Designing an antibody Fv against a PIN-family toxin

How can one binder satisfy a surface that mixes acids, bases and exposed hydrophobic side chains? That was the problem posed by a mostly helical site on a putative PIN-family toxin from a Flavobacteriaceae toxin-antitoxin system. All structures and binding outcomes here were computed predictions, not experimental measurements.

Target: MKKEKIILDTNLWISFIISDKLKSLDIILKENNVKFLYSSHLLEEIDNVIRRPKFKKYFSESNWYLLIELFTTYGIQIDVVSNLAICRDSKDNFLLNLAIDGKADFLITGDNDLLVLEKIENTRIVTFSDYINNKPIK

Starting Fv: VH: QVQLVQSGAEVKKPGASVKVSCKASGYTFTDYAIHWVRQAPGQGLEYMGWIDPEDGDTNYAQKFQGRVTMTRDTSISTVYMEVRRLRSDDTAVYYCATERLFFGVWGQGTLVTVSS VL: DIVMTQSPSSLSASVGDRVTITCRASQNIAFYLHWYQHEPGKAPKLLIYAATNLQGGVTSRFSGSGSGTDFTLTISTLQPEDFATYYCLQNVSYRLTFGGGTKVDIK

The predicted pose of the binder on its target:
């Protein structure tokens, strides 16, 4: 079976971590036969936030091991070579290039600068709510 | 851009104390822990502990508990690491490192020599 | 504590050789494994972060592979400036743990 490939933006990753919803993410990924794509740039952005002392004090050891297991089970690292300047905010272009090089089915984000594009190549750009409510079928 | 600059080499006698400074620049000082690591001659890297620059909270490796104190001064983006009751086997190069970006930035090291 | 077992502890090699260094973690650390080059009197230099990612400004002769518990640093064509000690480091938790180091000496 072909696995659906999604991208979760940095803020969405942080939201799942802070809200203790990594187990809910695991269920969603398993039930929908999903893999998530990431790049070194996305890892750097996530790591920059979760290593802050405030997060460290509230981020449990069990959440660390769950994050490790999510990346091991569902994660695919993409070596991004595309360097297109598509979005007005240049800091968001790395997600679009990841979508192109990884051939993602969905880019899931709350960023309006990305959402106004609606899609790039075969990648649909949607909110998390829209993704969940419309169930990935392609 | 991100830089950690440490204080200069020190020579101490057994029983004395040493206080090494580490000044951070190029990022928000209070956002990331500063870790301390040392290397004795001919040995590997040895972890000492960390300090949270925002509230001064610390965690020391058990070998150093009771002899090491880490403090900070947020007004000058500087942490301090003090080792008390020095012994000859405390002779080492002491490094600070920021947790930011996979410990990509380390201080240049401070040689502390403990000799009679 | 996560124990990092690094091997070999030392090796002798000639300029032009392919060098392989390994680290094994006592438990799954996914990609939270980093490789450093260290020369006495200098700060440790990050080569590879998150198991496989080449740090900016580092020569492409260095590469990292592996995930989970078994990790490898490879130097494809050893150069005179590559004679140093290499360390792996894990940072899954608060407490860093290092491999014992691999000293690469000129043959």
């Amino acid at each position: 079976m072909k696995k659906e490939k999604i991208i979760l933006d940095t803020n969405l990753w942080i939201s799942f971590i802070i809200s203790d919803k990594l187990k809910s993410l695991d269920i969603i990924l398993k039930e929908n036969n999903v893999k998530f794509l990431y790049s070194s740039h996305l890892l750097e952005e996530i790591d920059n936030v979760i290593r802050r002392p405030k997060f460290k004090k509230y981020f449990s050891e069990s959440n660390w091991y769950l994050l490790i297991e999510l990346f091991t089970t569902y994660g695919i690292q993409i070596d991004v070579v595309s360097n297109l300047a598509i979005c007005r905010d240049s800091k968001d272009n790395f997600l679009l290039n990841l979508a192109i090089d990884g051939k993602a089915d969905f880019l899931i984000t709350g960023d309006n600068d990305l959402l106004v594009l609606e899609k790039i190549e075969n990648t649909r750009i949607v909110t998390f709510s829209d993704y969940i409510n419309n169930k990935p079928i392609k | 851009q991100v830089q950690l600059v440490q204080s200069g080499a020190e020579v101490k006698k057994p029983g004395a104390s040493v206080k090494v400074s580490c000044k951070a620049s190029g990022y928000t000082f209070t956002d990331y822990a500063i870790h301390w690591v040392r290397q004795a001659p001919g040995q590997g890297l040895e972890y000492m502990g960390w300090i949270d620059p925002e509230d001064g909270d610390t965690n020391y490796a058990q070998k150093f508990q009771g002899r090491v104190t880490m403090t900070r001064d947020t007004s000058i983006s500087t942490v301090y690491m003090e080792v008390r009751r020095l012994r000859s086997d405390d002779t080492a190069v002491y490094y600070c490192a920021t947790e930011r970006l996979f410990f990509g930035v380390w201080g240049q090291g401070t040689l502390v020599t403990v000799s009679s | 504590d996560i124990v990092m077992t690094q091997s070999p502890s030392s090796l002798s090699a000639s300029v032009g050789d392919r060098v392989t260094i390994t680290c094994r973690a006592s438990q799954n650390i996914a990609f939270y494994l980093h490789w450093y080059q260290h020369e006495p009197g200098k700060a440790p230099k990050l080569l590879i972060y998150a198991a496989t990612n080449l740090q900016g400004g580092v020569t492409s002769r260095f590469s990292g592979s592996g995930s989970g518990t078994d990790f490898t640093l490879t130097i494809s064509t050893l150069q005179p400036e590559d004679f140093a000690t290499y360390y792996c480091l894990q940072n899954v938790s608060y407490r860093l743990t290092f491999g014992g180091g691999t000293k690469v000496d000129i043959k």

HC and LC mark the binder's heavy and light chains, each numbered sequentially; residues without a chain label belong to the target.

In the starting model, the light chain covered hydrophobic L43, W64, I68 and F71, while the heavy chain faced a polar stretch from E44 to K56. Each candidate was built on the running best, initially this design.

The first candidate, HC L101Y, was expected to leave affinity about unchanged. Leucine had rested against E44 and N48; tyrosine kept only N48, adding a hydrogen bond from its own backbone. Elsewhere, LC R95 gained a salt bridge to E61 and HC Y32 lost R52, so the changes may have cancelled.

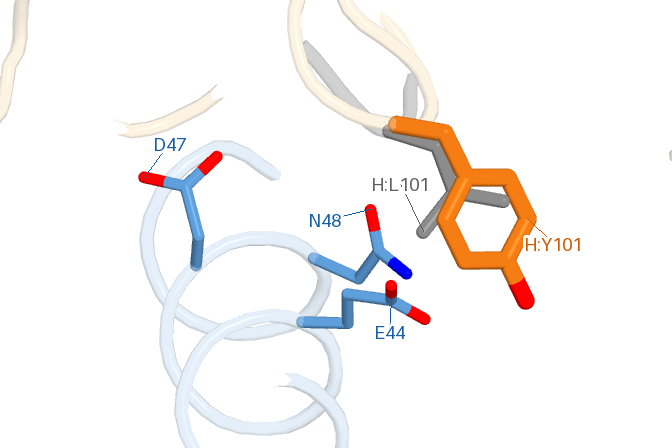
HC L101Y beside E44, D47 and N48, with the old side chain gray, the new one orange and target residues blue. These views use one predicted model apiece and draw its polar contacts as dashes; the discussion ignores those that don't recur across predictions.

HC D31T made little difference to predicted affinity. Threonine still lay against R52 but could not form aspartate's salt bridge, suggesting that this charge pair contributed little.

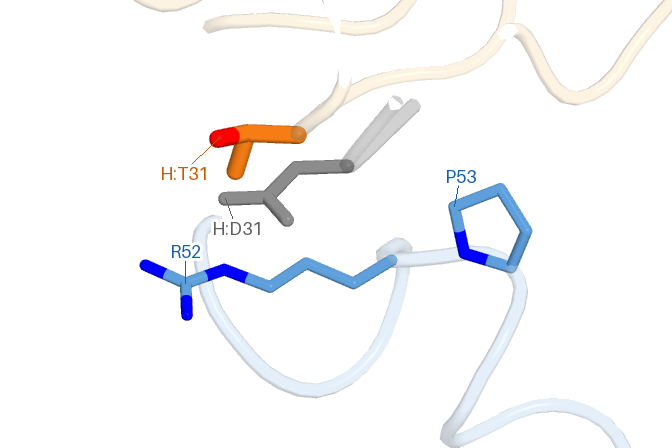
HC D31T near target R52 and P53.

Together, HC Y32T, LC A30W and LC N91D were expected to reduce affinity. The tyrosine had contacted N48, R51 and R52, the alanine I68, and the asparagine R51. The new complex could not be modelled reliably, so lost aromatic packing and crowding near I68 remained only possible causes.

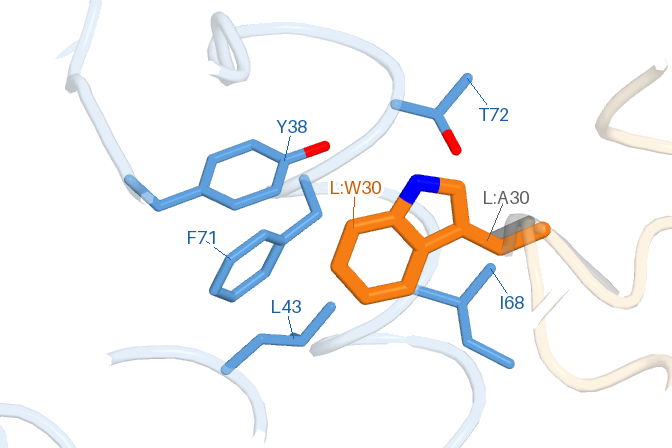
LC A30W among target L43, I68, F71 and T72.

A candidate combining HC E54W, HC D57Y and LC Y32L lowered predicted affinity. The two acids had made little or no contact, whereas LC Y32 had leaned on W64 and I68. Losing that ring may have mattered, but no dependable structure emerged and the mutations were not separated.

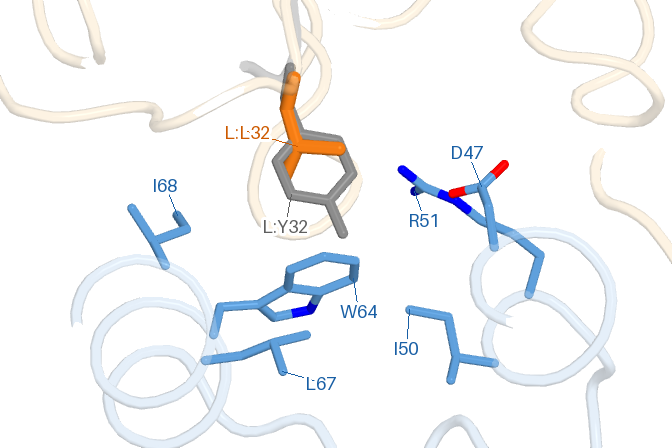
LC Y32L with target R51, W64, L67 and I68.

With HC D55Y, expected affinity stayed about level. Neither side chain touched the target consistently, which plausibly explained the indifference.

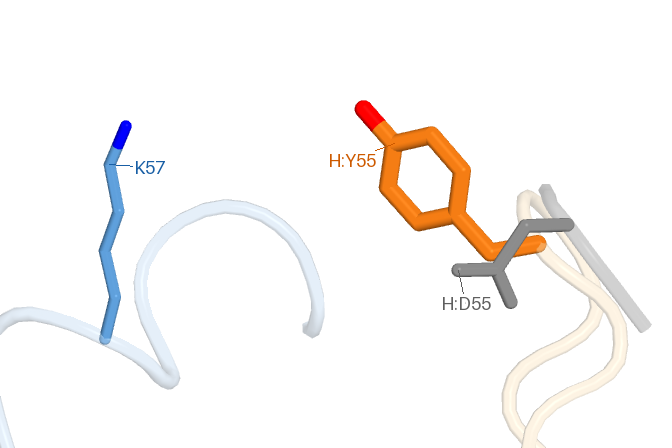
HC D55Y and target K57.

HC R100Q had no clear effect on predicted affinity. Both residues merely grazed N48. Neighbouring HC L101 lost its packing against E44 and N48, apparently at little cost.

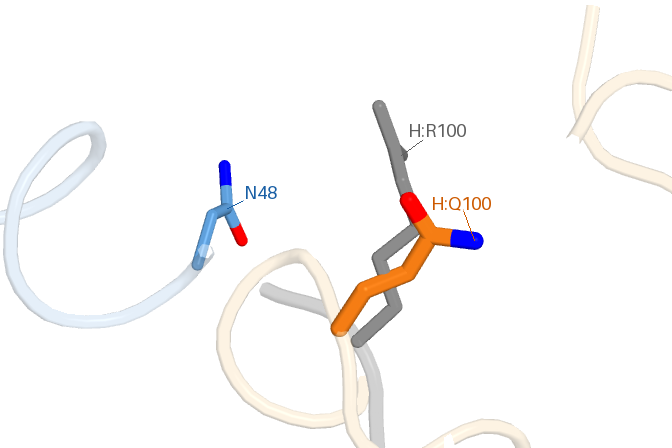
HC R100Q beside target N48.

The framework mutation LC Y49K was expected to reduce affinity. Tyrosine had packed against S40 and E44 and hydrogen-bonded to E44. Lysine might seem a natural partner for that glutamate, but it gave no trustworthy binding geometry. The likely lesson was that opposite charge could not replace a well-placed ring and hydroxyl.

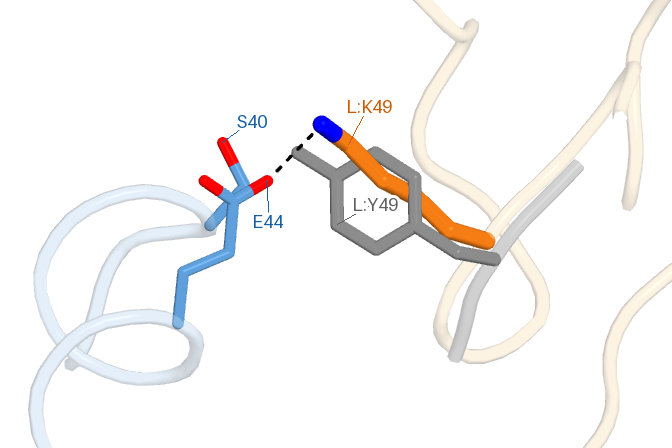
LC Y49K facing target S40 and E44.

Combining HC Y32W, HC D52Y and LC Y94L was expected to reduce affinity sharply. Originally, HC Y32 had hydrogen-bonded to the N48 backbone, HC D52 had touched P53, and LC Y94 had lain against K56 and bonded to its backbone. Added bulk or lost hydrogen bonds could have been responsible, but the new arrangement was too uncertain to tell.

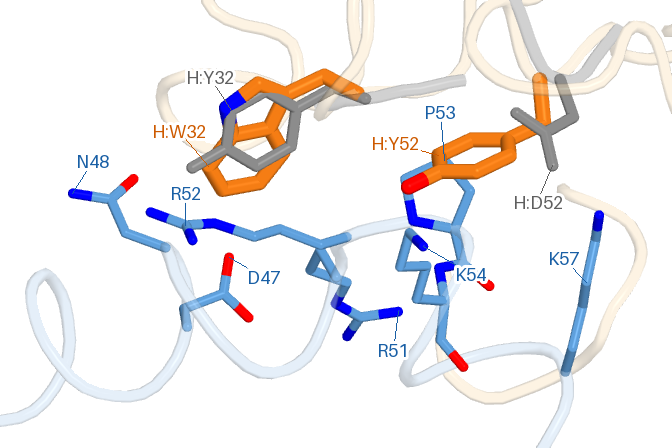
HC Y32W and HC D52Y, overlaid on the earlier design's pose, near target N48, R51, R52 and P53.

LC S93F was expected to enhance affinity, and it replaced the starting design as the running best. Serine had only brushed R51, while phenylalanine settled against E61 and W64. A ring can cover both a tryptophan and the aliphatic part of a glutamate, so the benefit probably came from burying surface that serine could not reach.

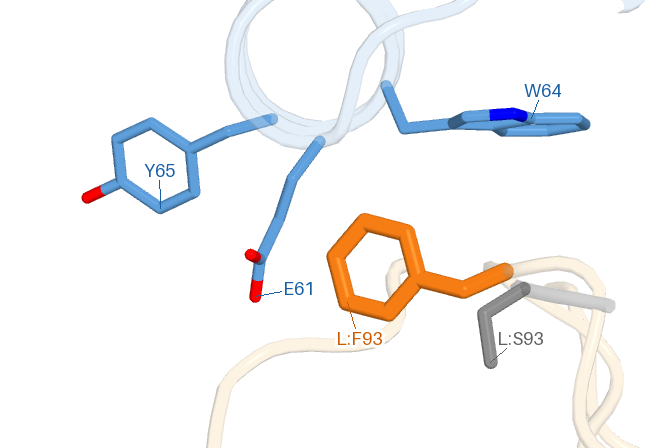
LC S93F beside target E61, W64 and Y65.

On that background, HC D31Q, LC Y49R and LC V92F brought a large drop in predicted affinity. The old residues had contacted R52, the S40 and E44 pair, and I68, respectively; their replacements could not be placed with confidence. A cation at LC 49 echoed the earlier lysine result, although crowding by phenylalanine was also possible.

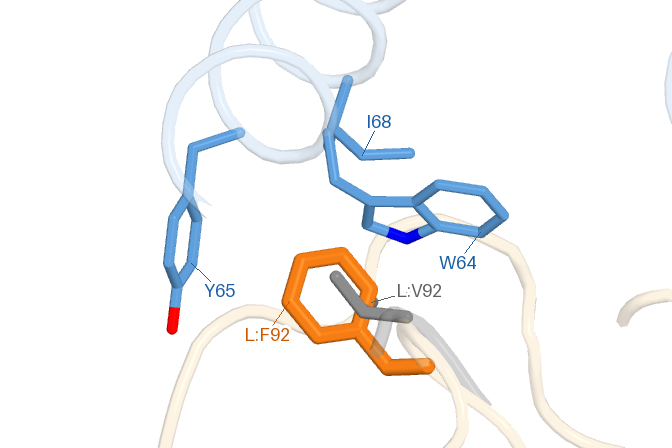
LC V92F near target W64, Y65 and I68.

HC L101V was expected to leave affinity much as it was. Valine gave up leucine's packing on E44 and scarcely reached N48, while LC Q27 and LC N91 picked up contacts with Y65 and R51. Leucine again seemed dispensable, though it stayed in the running best.

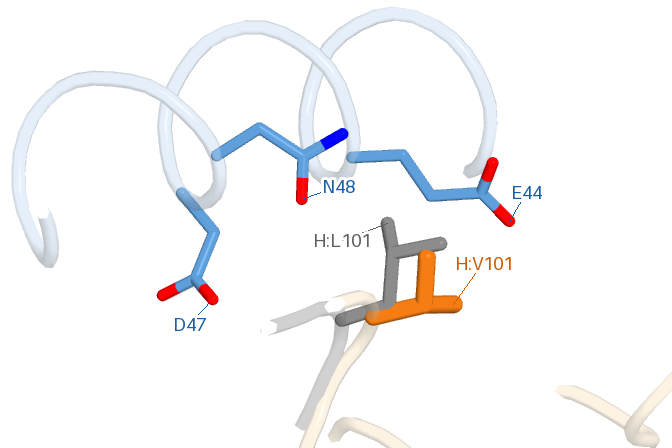
HC L101V with target E44, D47 and N48.

For HC E99D, HC F102K and LC F93K together, the expectation was greatly reduced affinity. The glutamate had rested on R51, HC F102 on E44 and D47, and LC F93 on E61 and W64. No reliable complex resulted. Trading rings for lysines may have sacrificed packing despite the nearby acids, but the shortened HC 99 could also have contributed.

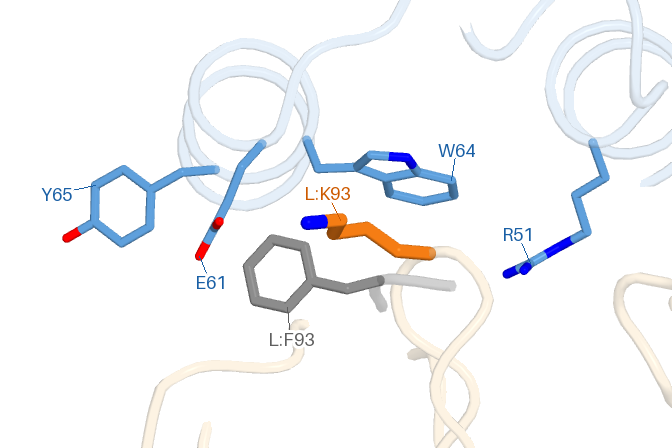
LC F93K among target R51, E61, W64 and Y65.

The candidate carrying HC Y32A, HC F102M and LC F31L was expected to reduce affinity. Alanine lost the tyrosine's contacts with N48 and R52. Leucine kept L43 but no longer reached F71, and LC Y32 lost I68. Methionine preserved E44 and D47 and added L43, making the other two mutations the likelier causes, though neither was isolated.

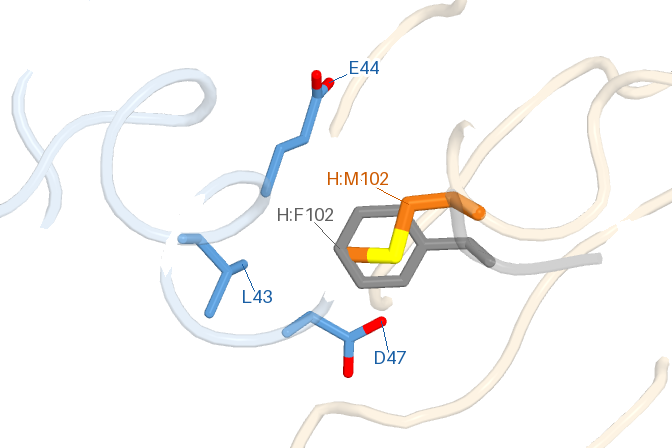
HC F102M against target L43, E44 and D47.

On its own, HC Y32F enhanced predicted affinity and joined LC S93F in the running best. Phenylalanine lost the hydrogen bond to the N48 backbone but kept the packing on N48 and R52, and HC E99 gained a salt bridge to K56. The ring therefore appeared to be the useful part; perhaps the hydroxyl's bond had not repaid the cost of removing it from water.

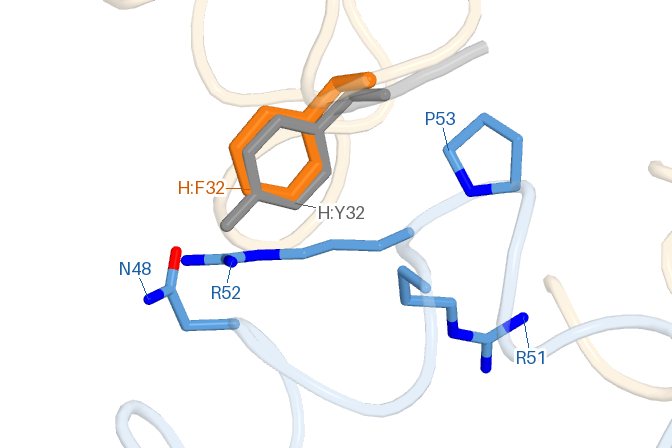
HC Y32F near target N48, R51, R52 and P53.

The reversal HC F32Y, made with HC R100F and HC L101N, was expected to reduce affinity. Tyrosine recovered its bond to the N48 backbone, phenylalanine reached N48 where arginine had made no steady contact, and asparagine hydrogen-bonded to N48 where leucine had only skimmed E44. These added contacts did not explain the decline, although it agreed with the preference for phenylalanine at HC 32.

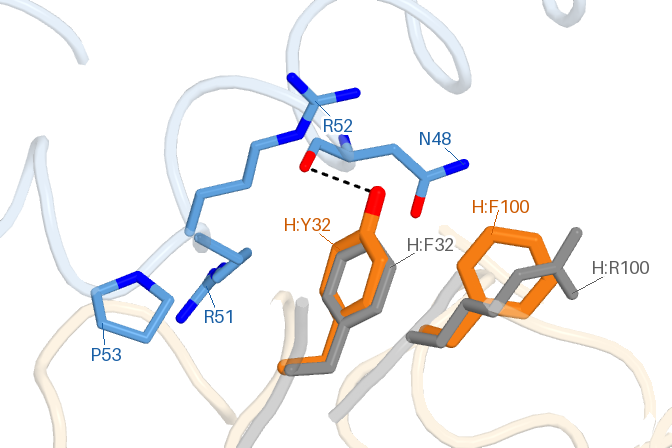
HC F32Y and HC R100F with target N48, R51, R52 and P53.

HC A33L, HC L101N and HC F103I were jointly expected to enhance affinity, and all were kept. Asparagine replaced leucine's glancing contact with E44 by side-chain and backbone hydrogen bonds to N48. HC 33 still only grazed P53, and HC 103 made no steady contact before or after.

The surrounding contacts shifted too. HC F32 exchanged R52 for R51, and K56 formed salt bridges with HC D52 and HC D57 while losing its bridge to HC E99 and its backbone bond to LC Y94. The loops may have resettled, but no single mutation could take the credit, especially as HC L101N had also appeared in the preceding candidate.

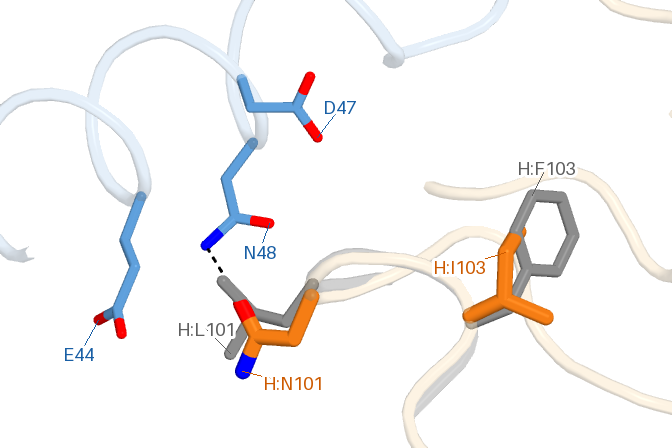
HC L101N and HC F103I with target E44, D47 and N48.

That candidate was the best overall, carrying HC Y32F, HC A33L, HC L101N, HC F103I and LC S93F. Its predicted affinity was far better than the starting design's, although confidence in the modelled interface was only moderate.

Final Fv: VH: QVQLVQSGAEVKKPGASVKVSCKASGYTFTDFLIHWVRQAPGQGLEYMGWIDPEDGDTNYAQKFQGRVTMTRDTSISTVYMEVRRLRSDDTAVYYCATERNFIGVWGQGTLVTVSS VL: DIVMTQSPSSLSASVGDRVTITCRASQNIAFYLHWYQHEPGKAPKLLIYAATNLQGGVTSRFSGSGSGTDFTLTISTLQPEDFATYYCLQNVFYRLTFGGGTKVDIK

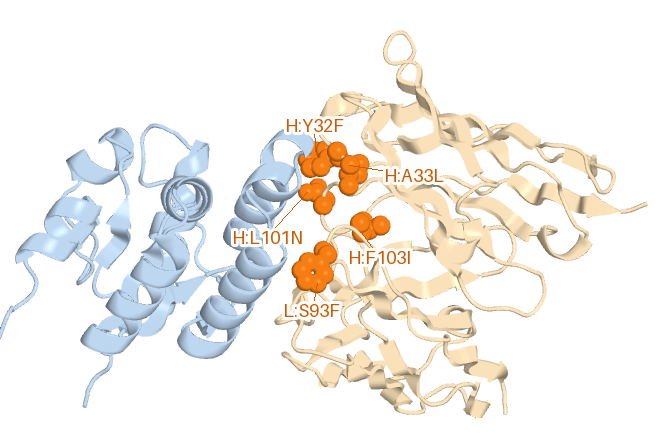
The whole final complex, with the target pale blue, the binder pale orange and side chains that differ from the start as orange spheres.

So what did this target want? The predictions favored aromatic packing, even beside charged residues. The clearest evidence supported phenylalanine at LC 93 against E61 and W64, phenylalanine at HC 32 against N48 and a neighbouring arginine, and tyrosine at LC 49 against S40 and E44. Rings at LC 31, LC 32, LC 94 and HC 102 also carried the interface, though they were changed only in combinations. Around them, the best model used small side chains at LC 30 and LC 92 beside I68, light-chain backbone bonds and HC E99 for R51, acids at HC 52 and HC 57 for K56, and asparagine at HC 101 for N48, accompanied by HC L33 and HC I103.

The predictions argued against swapping interface rings for lysine or arginine merely because an acid lay nearby. More tentatively, they disfavored much smaller or larger residues at HC 32, and added bulk beside I68.